# Fitting a nanobody to an acidic patch on an AhpC/TSA protein

An acidic surface interspersed with hydrophobic side chains poses a double problem. A binder must cover the leucines and valines without stripping water from nearby carboxylates and leaving them unpaired. Here the surface belonged to an AhpC/TSA family antioxidant protein from Bacteroidota, and the binder was a 123-residue nanobody.

Target sequence: MKPIKKNLMWLMAVLMMMTMQQTAAAQTADNADPDAKYATELLKVGTAVPAFSLKTPDGKTVKLSDFKGKYLILDFWASWCPDCRKDAPNLVRMYDKFHKRGFEFLGVSFDTDKEAWKKAIKQYGIAYRQVSELKKFHDTDISKAYGVKWIPSMYLIDKDGKVVLGTVVSDKLEALLTELAEGK

Starting nanobody: QLQLQESGPGLVKPSETLSLTCTVSGGSVSALDVIWGWIRQPPGKGLEWIGHIFQGRYTRYNPSLENRVTISVDTSKNQFSLKLSSVTAADTAVYYCARGRLRPGGPARLDVRGQGTLVTVSS

A model of the two together, with the target as the first chain:
Amino acid sequence: MKPIKKNLMWLMAVLMMMTMQQTAAAQTADNADPDAKYATELLKVGTAVPAFSLKTPDGKTVKLSDFKGKYLILDFWASWCPDCRKDAPNLVRMYDKFHKRGFEFLGVSFDTDKEAWKKAIKQYGIAYRQVSELKKFHDTDISKAYGVKWIPSMYLIDKDGKVVLGTVVSDKLEALLTELAEGK
Amino acid sequence: QLQLQESGPGLVKPSETLSLTCTVSGGSVSALDVIWGWIRQPPGKGLEWIGHIFQGRYTRYNPSLENRVTISVDTSKNQFSLKLSSVTAADTAVYYCARGRLRPGGPARLDVRGQGTLVTVSS
Repeated sequence: MKPIKKNLMWLMAVLMMMTMQQTAAAQTADNADPDAKYATELLKVGTAVPAFSLKTPDGKTVKLSDFKGKYLILDFWASWCPDCRKDAPNLVRMYDKFHKRGFEFLGVSFDTDKEAWKKAIKQYGIAYRQVSELKKFHDTDISKAYGVKWIPSMYLIDKDGKVVLGTVVSDKLEALLTELAEGK
Repeated sequence: QLQLQESGPGLVKPSETLSLTCTVSGGSVSALDVIWGWIRQPPGKGLEWIGHIFQGRYTRYNPSLENRVTISVDTSKNQFSLKLSSVTAADTAVYYCARGRLRPGGPARLDVRGQGTLVTVSS
């Protein structure tokens, strides 16, 4: 690759310093913090989360109100999502570590095929409750209400139903659960 | 570049409340991945963790002090504060405000601190 001429690089550097301050902040955030690119539409910290009423694979209804008074982790995923499948062992390990310490977990799947969904739950040993609309990702009410534009996406919701964390990085979730559990 | 600066009275009478403020510059007290905290060093002794606050509402305090400590955040001034009630001469120390980052491998640790301010508890 041939180097750019110095005079053109100077003019490009001035324009790129203006756009690079914005793009460097975005690029730095993307390189160091994927949330800056993929979590931009997630509900902000302190937001009261929208209600939901969704079905388990067995047809039982789970509502947001079932978790009042407890911390709730929402895990937005799908069996067809490679990044979600790579991340699933981490979520399962967090569940094993934290579920008896006041942290409830609920998986929200964007599967449209119930059998593929149930198979993935079994394959990854996901022990926490699972719900789905069984609709395409962008057609679901919950993805629109929760601003989920990318999976995996996770929320930590406090005992009053407000966002503590919205992230696409499961290590951030674990760091936060570790901090909150130390106070118990 | 993150800077932390302590402010408050350098002399507090016994039984009263020690009150300090930390002004944050080069960063935001509202940052979601950090804790804001206080440590102190009594004369001739090591550093002692007092407590910290996360997201302006989730606090953790040293168990030996927890019944006397309040840490809070003022987002409008980009500050956080310490109140330590019912002080005695044993609370004489250099007080530092500090920041720590959350980590998945264990509890957050305070890793950046201010210059410190001496608070003397005396009649």

All structures and mutation effects came from computational prediction, and none was measured. Residues are numbered sequentially along each chain, not by an antibody scheme.

At the start, the nanobody's CDR2 faced target residues including Asp158, Val164, Leu176 and Glu179, CDR3 lay along the helix bearing the last two, and CDR1 touched target Val45. Each mutant was made from the incumbent, the best design so far, and compared with it.

## 1. Leu102Phe

Leu102Phe gave a predicted loss in affinity. Leu102, in CDR3, had rested against target Leu176 and Glu179, whereas the mutant could not be placed reliably. A rigid ring may have fitted this spot less well than a smaller, branched side chain.

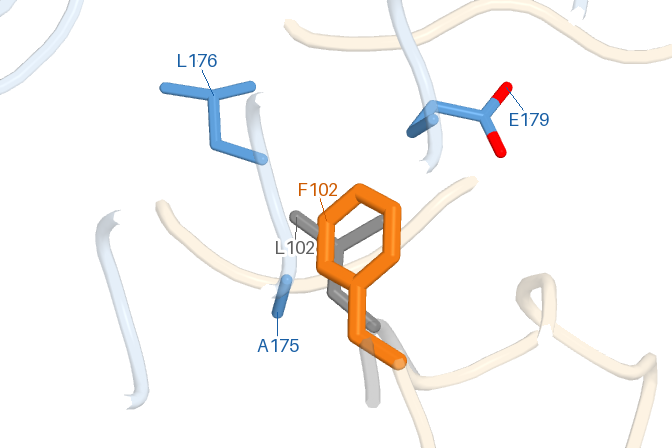
Leu102Phe overlaid on the incumbent's pose, with the old side chain gray, the new one orange, and target Ala175, Leu176 and Glu179 blue. Dashes in these pictures mark polar contacts in a single prediction; the text goes by what most predictions agree on, which may be fewer bonds.

## 2. Ala108Tyr

Following Ala108Tyr, the modelled complex showed impaired binding. The CDR3 alanine had only grazed target Glu179, and no dependable pose emerged with tyrosine. Light contact need not mean spare room, and the ring may have crowded the loop.

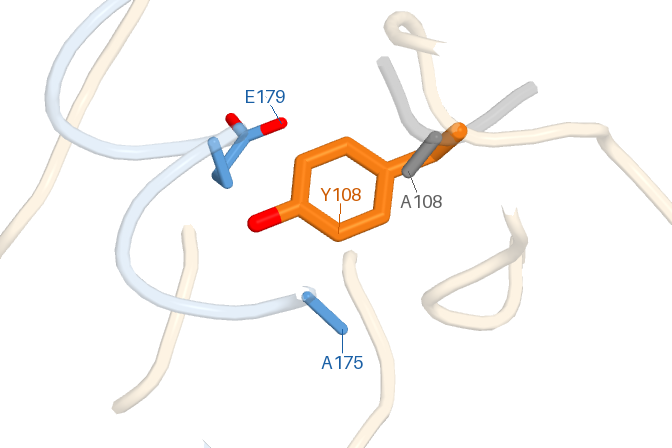
Ala108Tyr overlaid on the incumbent's pose, beside target Ala175 and Glu179.

## 3. Arg103Gly

According to the prediction, Arg103Gly likely diminished binding. Arg103 in CDR3 had scarcely reached target Ala175, so lost contact explained little, and the mutant's placement was uncertain. The arginine may have helped indirectly, through loop shape or attraction to the acidic surface.

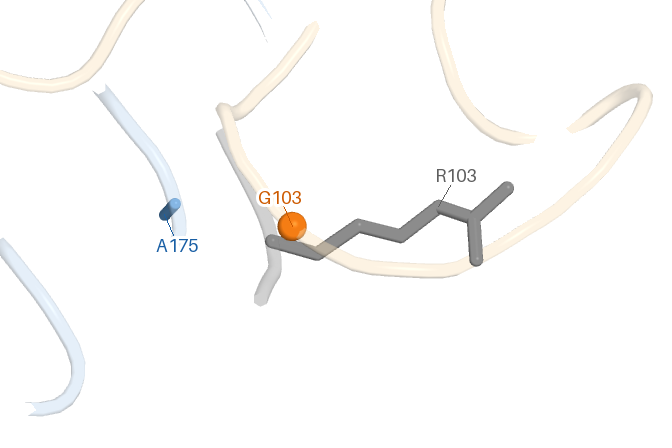
Arg103Gly overlaid on the incumbent's pose, near target Ala175.

## 4. Arg60Asn + Ala108Asp

Arg60Asn + Ala108Asp yielded a binder expected to grip less firmly than the incumbent. Arg60 in CDR2 had lain against target Glu182, with binder Ala108 near target Glu179, and the mutant had no clear pose. Removing a positive charge and adding a negative one plausibly suited these glutamates poorly, though the two effects could not be separated.

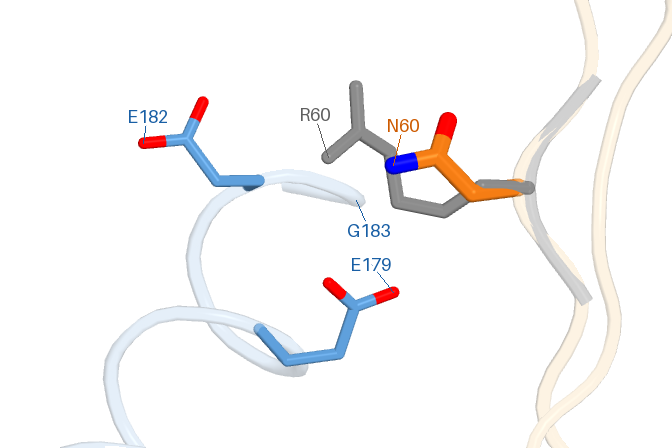
Arg60Asn overlaid on the incumbent's pose, with target Glu179, Glu182 and Gly183.

## 5. His52Tyr + Pro104Asn

His52Tyr + Pro104Asn brought a computed loss in affinity. His52 in CDR2 had contacted target Glu179 and hydrogen-bonded to it, while Pro104 in CDR3 had sat against target Asp171 and Glu174. The new contacts were unresolved. Tyrosine may have been too long to preserve the bond, or asparagine may have loosened the loop.

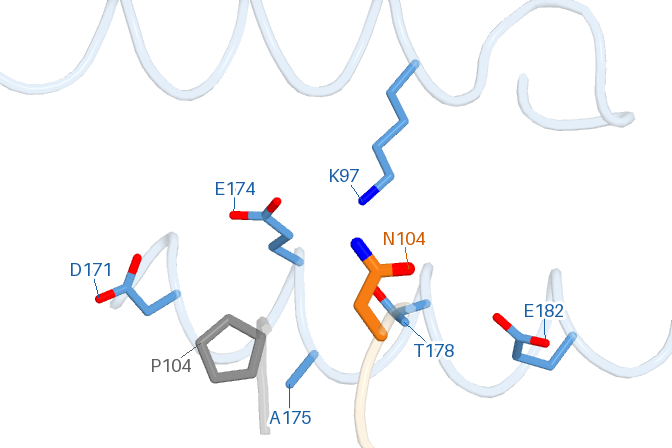
Pro104Asn overlaid on the incumbent's pose, among target residues including Asp171, Glu174 and Ala175.

## 6. Arg60Tyr

After Arg60Tyr, predicted binding was impaired. No trustworthy pose showed whether tyrosine could replace arginine against target Glu182. Because this mutation stood alone, it suggested more directly that a flexible, positive side chain suited this acidic edge.

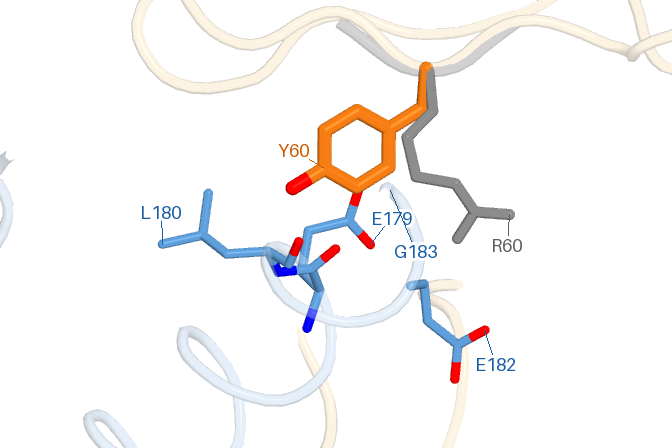
Arg60Tyr overlaid on the incumbent's pose, with target Glu179, Leu180, Glu182 and Gly183.

## 7. Gln55Pro

The model indicated that Gln55Pro likely weakened binding. Gln55 in CDR2 had hydrogen-bonded to the backbone of target Val164, and the mutant's position was left uncertain. Proline lacks a hydrogen-bond donor and restricts the backbone, either of which could have accounted for the loss.

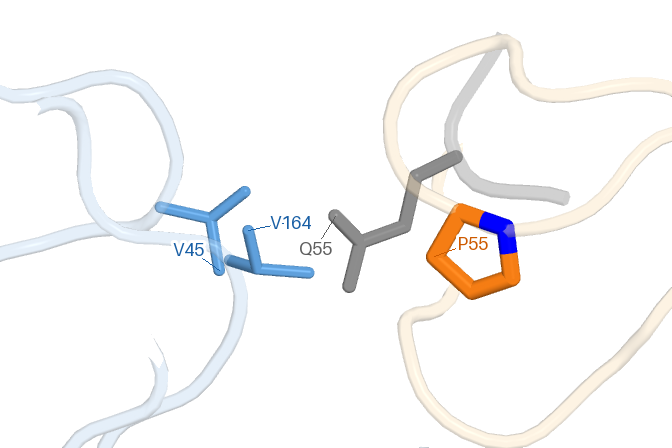
Gln55Pro overlaid on the incumbent's pose, near target Val45 and Val164.

## 8. Pro107Ile

Pro107Ile produced a binder predicted to hold the target less firmly, leaving the starting design as the incumbent. The CDR3 proline had only brushed target Thr178 and Glu182, yet the mutant lacked a reliable pose. Proline's contribution may therefore have been to shape the loop.

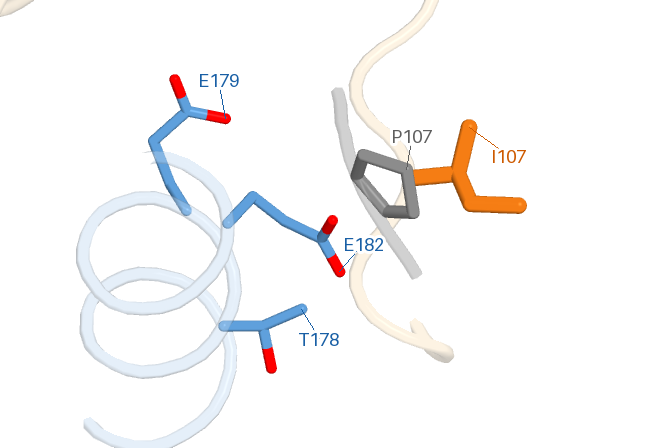
Pro107Ile overlaid on the incumbent's pose, with target Thr178, Glu179 and Glu182.

## 9. Phe54Tyr

Phe54Tyr gave a large predicted gain in affinity, and this mutant became the incumbent. Both rings at this CDR2 position lay against target Leu176, but the nanobody shifted, bringing Ile35 of CDR1 onto target Glu179. In the new pose, binder Arg60 also formed a salt bridge with that glutamate.

The added hydroxyl had no evident hydrogen-bond partner on the target, so the benefit probably came from the resettling of the wider interface.

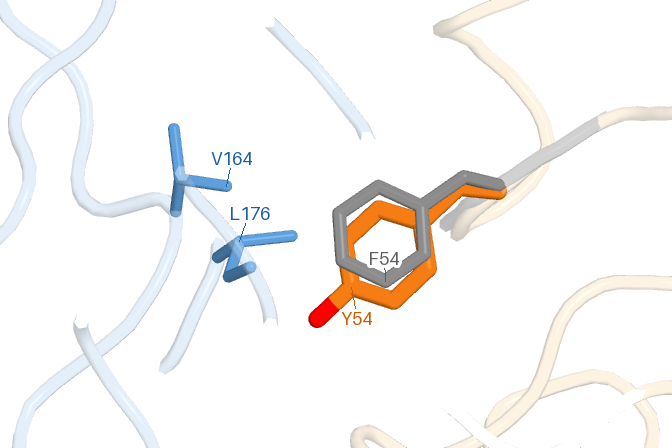
Phe54Tyr with the previous binder overlaid on the new pose, beside target Val164 and Leu176.

## 10. Arg60Asn + Pro104Leu

Following Arg60Asn + Pro104Leu, computed binding was severely impaired. Binder Arg60 had paired with target Glu179 and touched Glu182. Binder Pro104 had covered target Glu174 and Ala175, with a backbone hydrogen bond to Thr178. The mutant could not be positioned with confidence, and the lost charge, an altered CDR3 backbone or both could have been responsible.

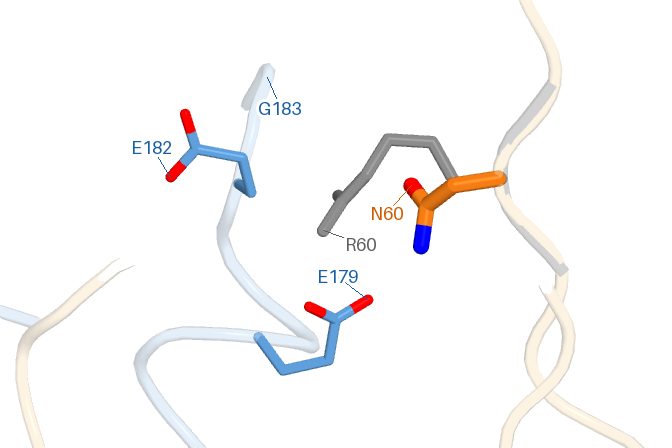
Arg60Asn overlaid on the incumbent's pose, near target Glu179, Glu182 and Gly183.

## 11. Arg103Ile

By the model's account, Arg103Ile likely diminished binding. Arginine had skimmed target Ala175 and Thr178, whereas isoleucine skimmed only Ala175 in a shifted pose. Both glycine and isoleucine had now fared worse here, consistent with a role for arginine's charge or its influence on the loop.

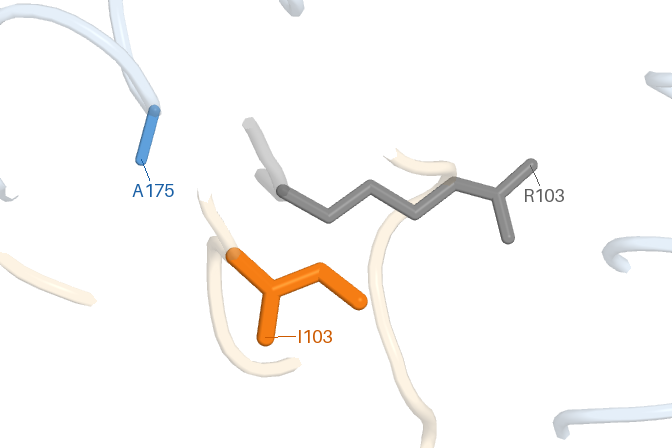
Arg103Ile beside target Ala175.

## 12. Tyr54Leu + Gly106Lys

Tyr54Leu + Gly106Lys yielded a binder expected to grip more firmly, and both mutations were carried forward. Where tyrosine had met target Leu176, leucine reached Leu180 as well. Lys106 in CDR3, like the glycine before it, hardly touched target Thr178. The pose moved, binder Gly105 gained a backbone hydrogen bond to that threonine, and binder Tyr58 left target Tyr71.

Leucine may have nested well between the target's leucines, and lysine may have added favorable charge, but neither was tested alone. Position 54 evidently did not require a hydroxyl or a ring in this setting.

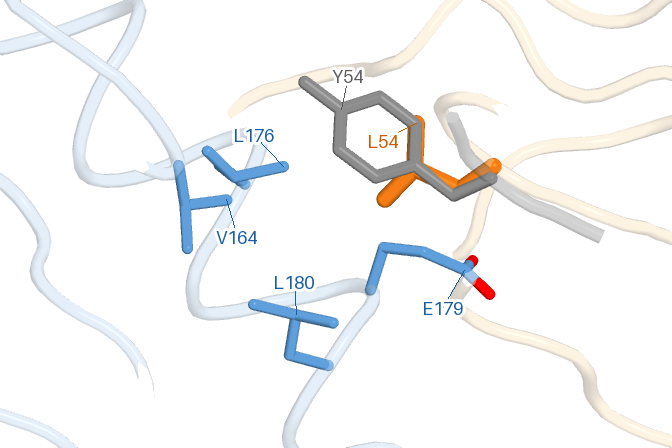
Tyr54Leu with target Val164, Leu176, Glu179 and Leu180.

## 13. Gln55Lys + Lys106Tyr

Gln55Lys + Lys106Tyr caused a large computed loss in affinity. Lys55 kept the hydrogen bond to the backbone of target Val164 and added packing against Val164 and Leu176. Tyr106 remained at the fringe of target Thr178, and binder Ala108 gained a backbone hydrogen bond to target Glu179.

These richer contacts did not explain the loss. Burying a charge among hydrophobic residues at position 55, or removing one at position 106, might have outweighed them.

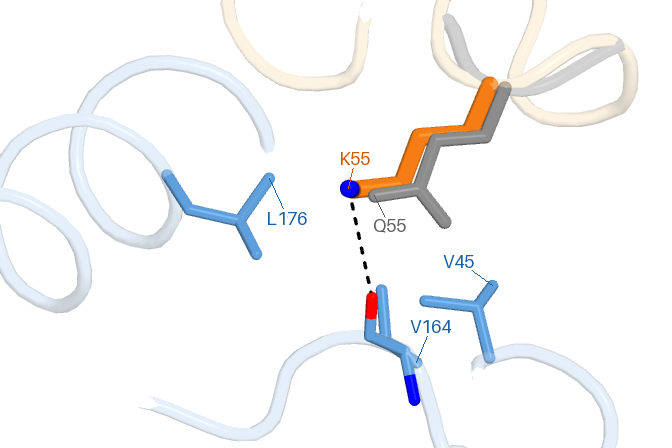
Gln55Lys with target Val45, Val164 and Leu176.

## 14. Ile35Leu

After Ile35Leu, the modelled complex showed essentially unchanged binding, and the incumbent stayed. Both isomers rested against target Glu179 from CDR1, although binder Pro107 lost its contact with target Glu182. Their similar size and hydrophobicity probably made them interchangeable here.

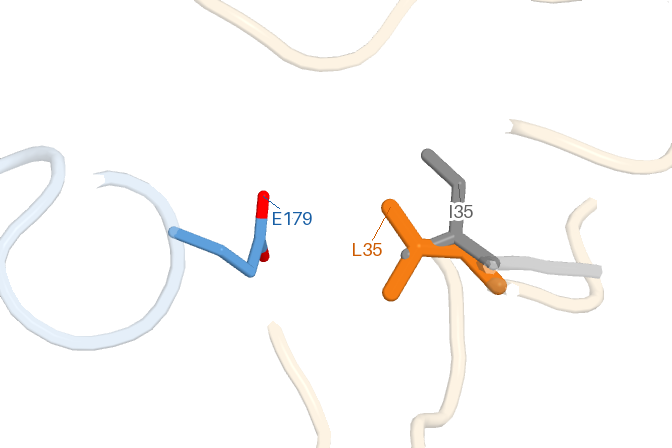
Ile35Leu beside target Glu179.

## 15. Tyr58Phe

The prediction indicated that Tyr58Phe likely enhanced binding, and the mutation was kept. Tyr58 in CDR2 had hydrogen-bonded to target Asp158 and lain against Asp158, Val164 and Leu180. Phenylalanine retained only the hydrophobic partners, while binder Leu54 lost contact with target Leu176.

A hydrogen bond helps only if it repays the cost of taking its partners out of water. This one may not have, especially with binder Arg57 available to pair with the aspartate.

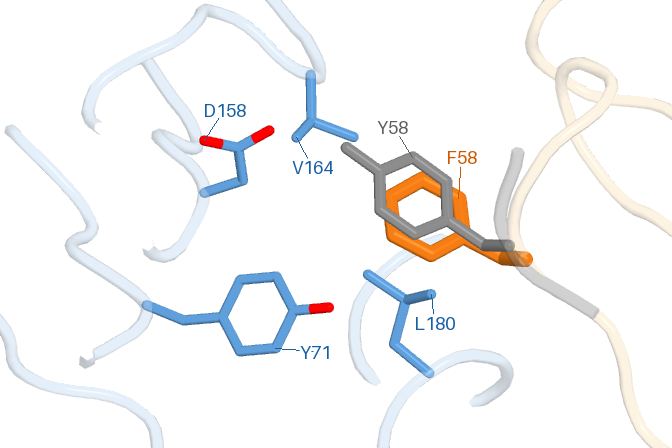
Tyr58Phe with target Tyr71, Asp158, Val164 and Leu180.

## The best design and what the target favored

The best design carried Phe54Leu + Tyr58Phe + Gly106Lys relative to the start. It was predicted to bind far better, with a confidently modelled interface.

Final nanobody: QLQLQESGPGLVKPSETLSLTCTVSGGSVSALDVIWGWIRQPPGKGLEWIGHILQGRFTRYNPSLENRVTISVDTSKNQFSLKLSSVTAADTAVYYCARGRLRPGKPARLDVRGQGTLVTVSS

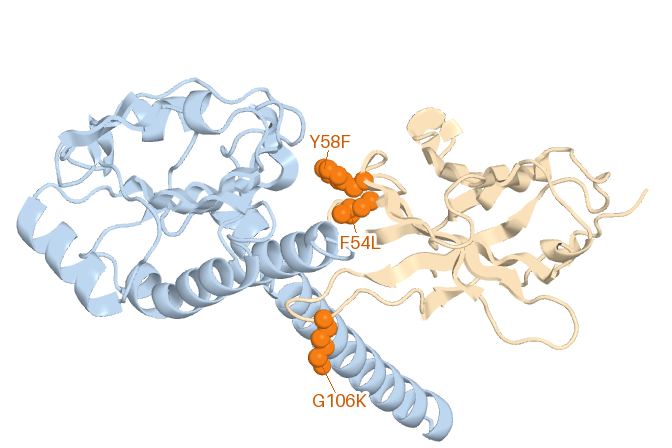
The final complex, with the target pale blue, the binder pale orange and the side chains that differ from the start as orange spheres.

The predictions favored hydrophobic side chains over the target's nonpolar patches: binder Phe58 on Val164 and Leu180, binder Leu102 on Ala175 and Leu176, and binder Leu32 on Val45. Position 54 seemed to influence the pose, with tyrosine preferred to phenylalanine, and leucine better still when accompanied by Lys106.

They also favored partners for the target's polar groups. Target Glu179 received a hydrogen bond from His52, a salt bridge from Arg60 and aliphatic cover from Ile35, where leucine served about equally. Binder Arg57 paired with target Asp158, and the neutral Gln55 bonded to the backbone of target Val164. In CDR3, Pro104 and Pro107 supplied packing, while the backbone of Gly105 bonded to target Thr178.

The predictions argued against replacing binder Arg60, Arg103 or Pro107, putting aromatic rings at positions 102 or 108, or placing proline at 55. Changes to His52 and Pro104, aspartate at 108, lysine at 55 and tyrosine at 106 were disfavored only in double mutants, so their individual costs remained uncertain.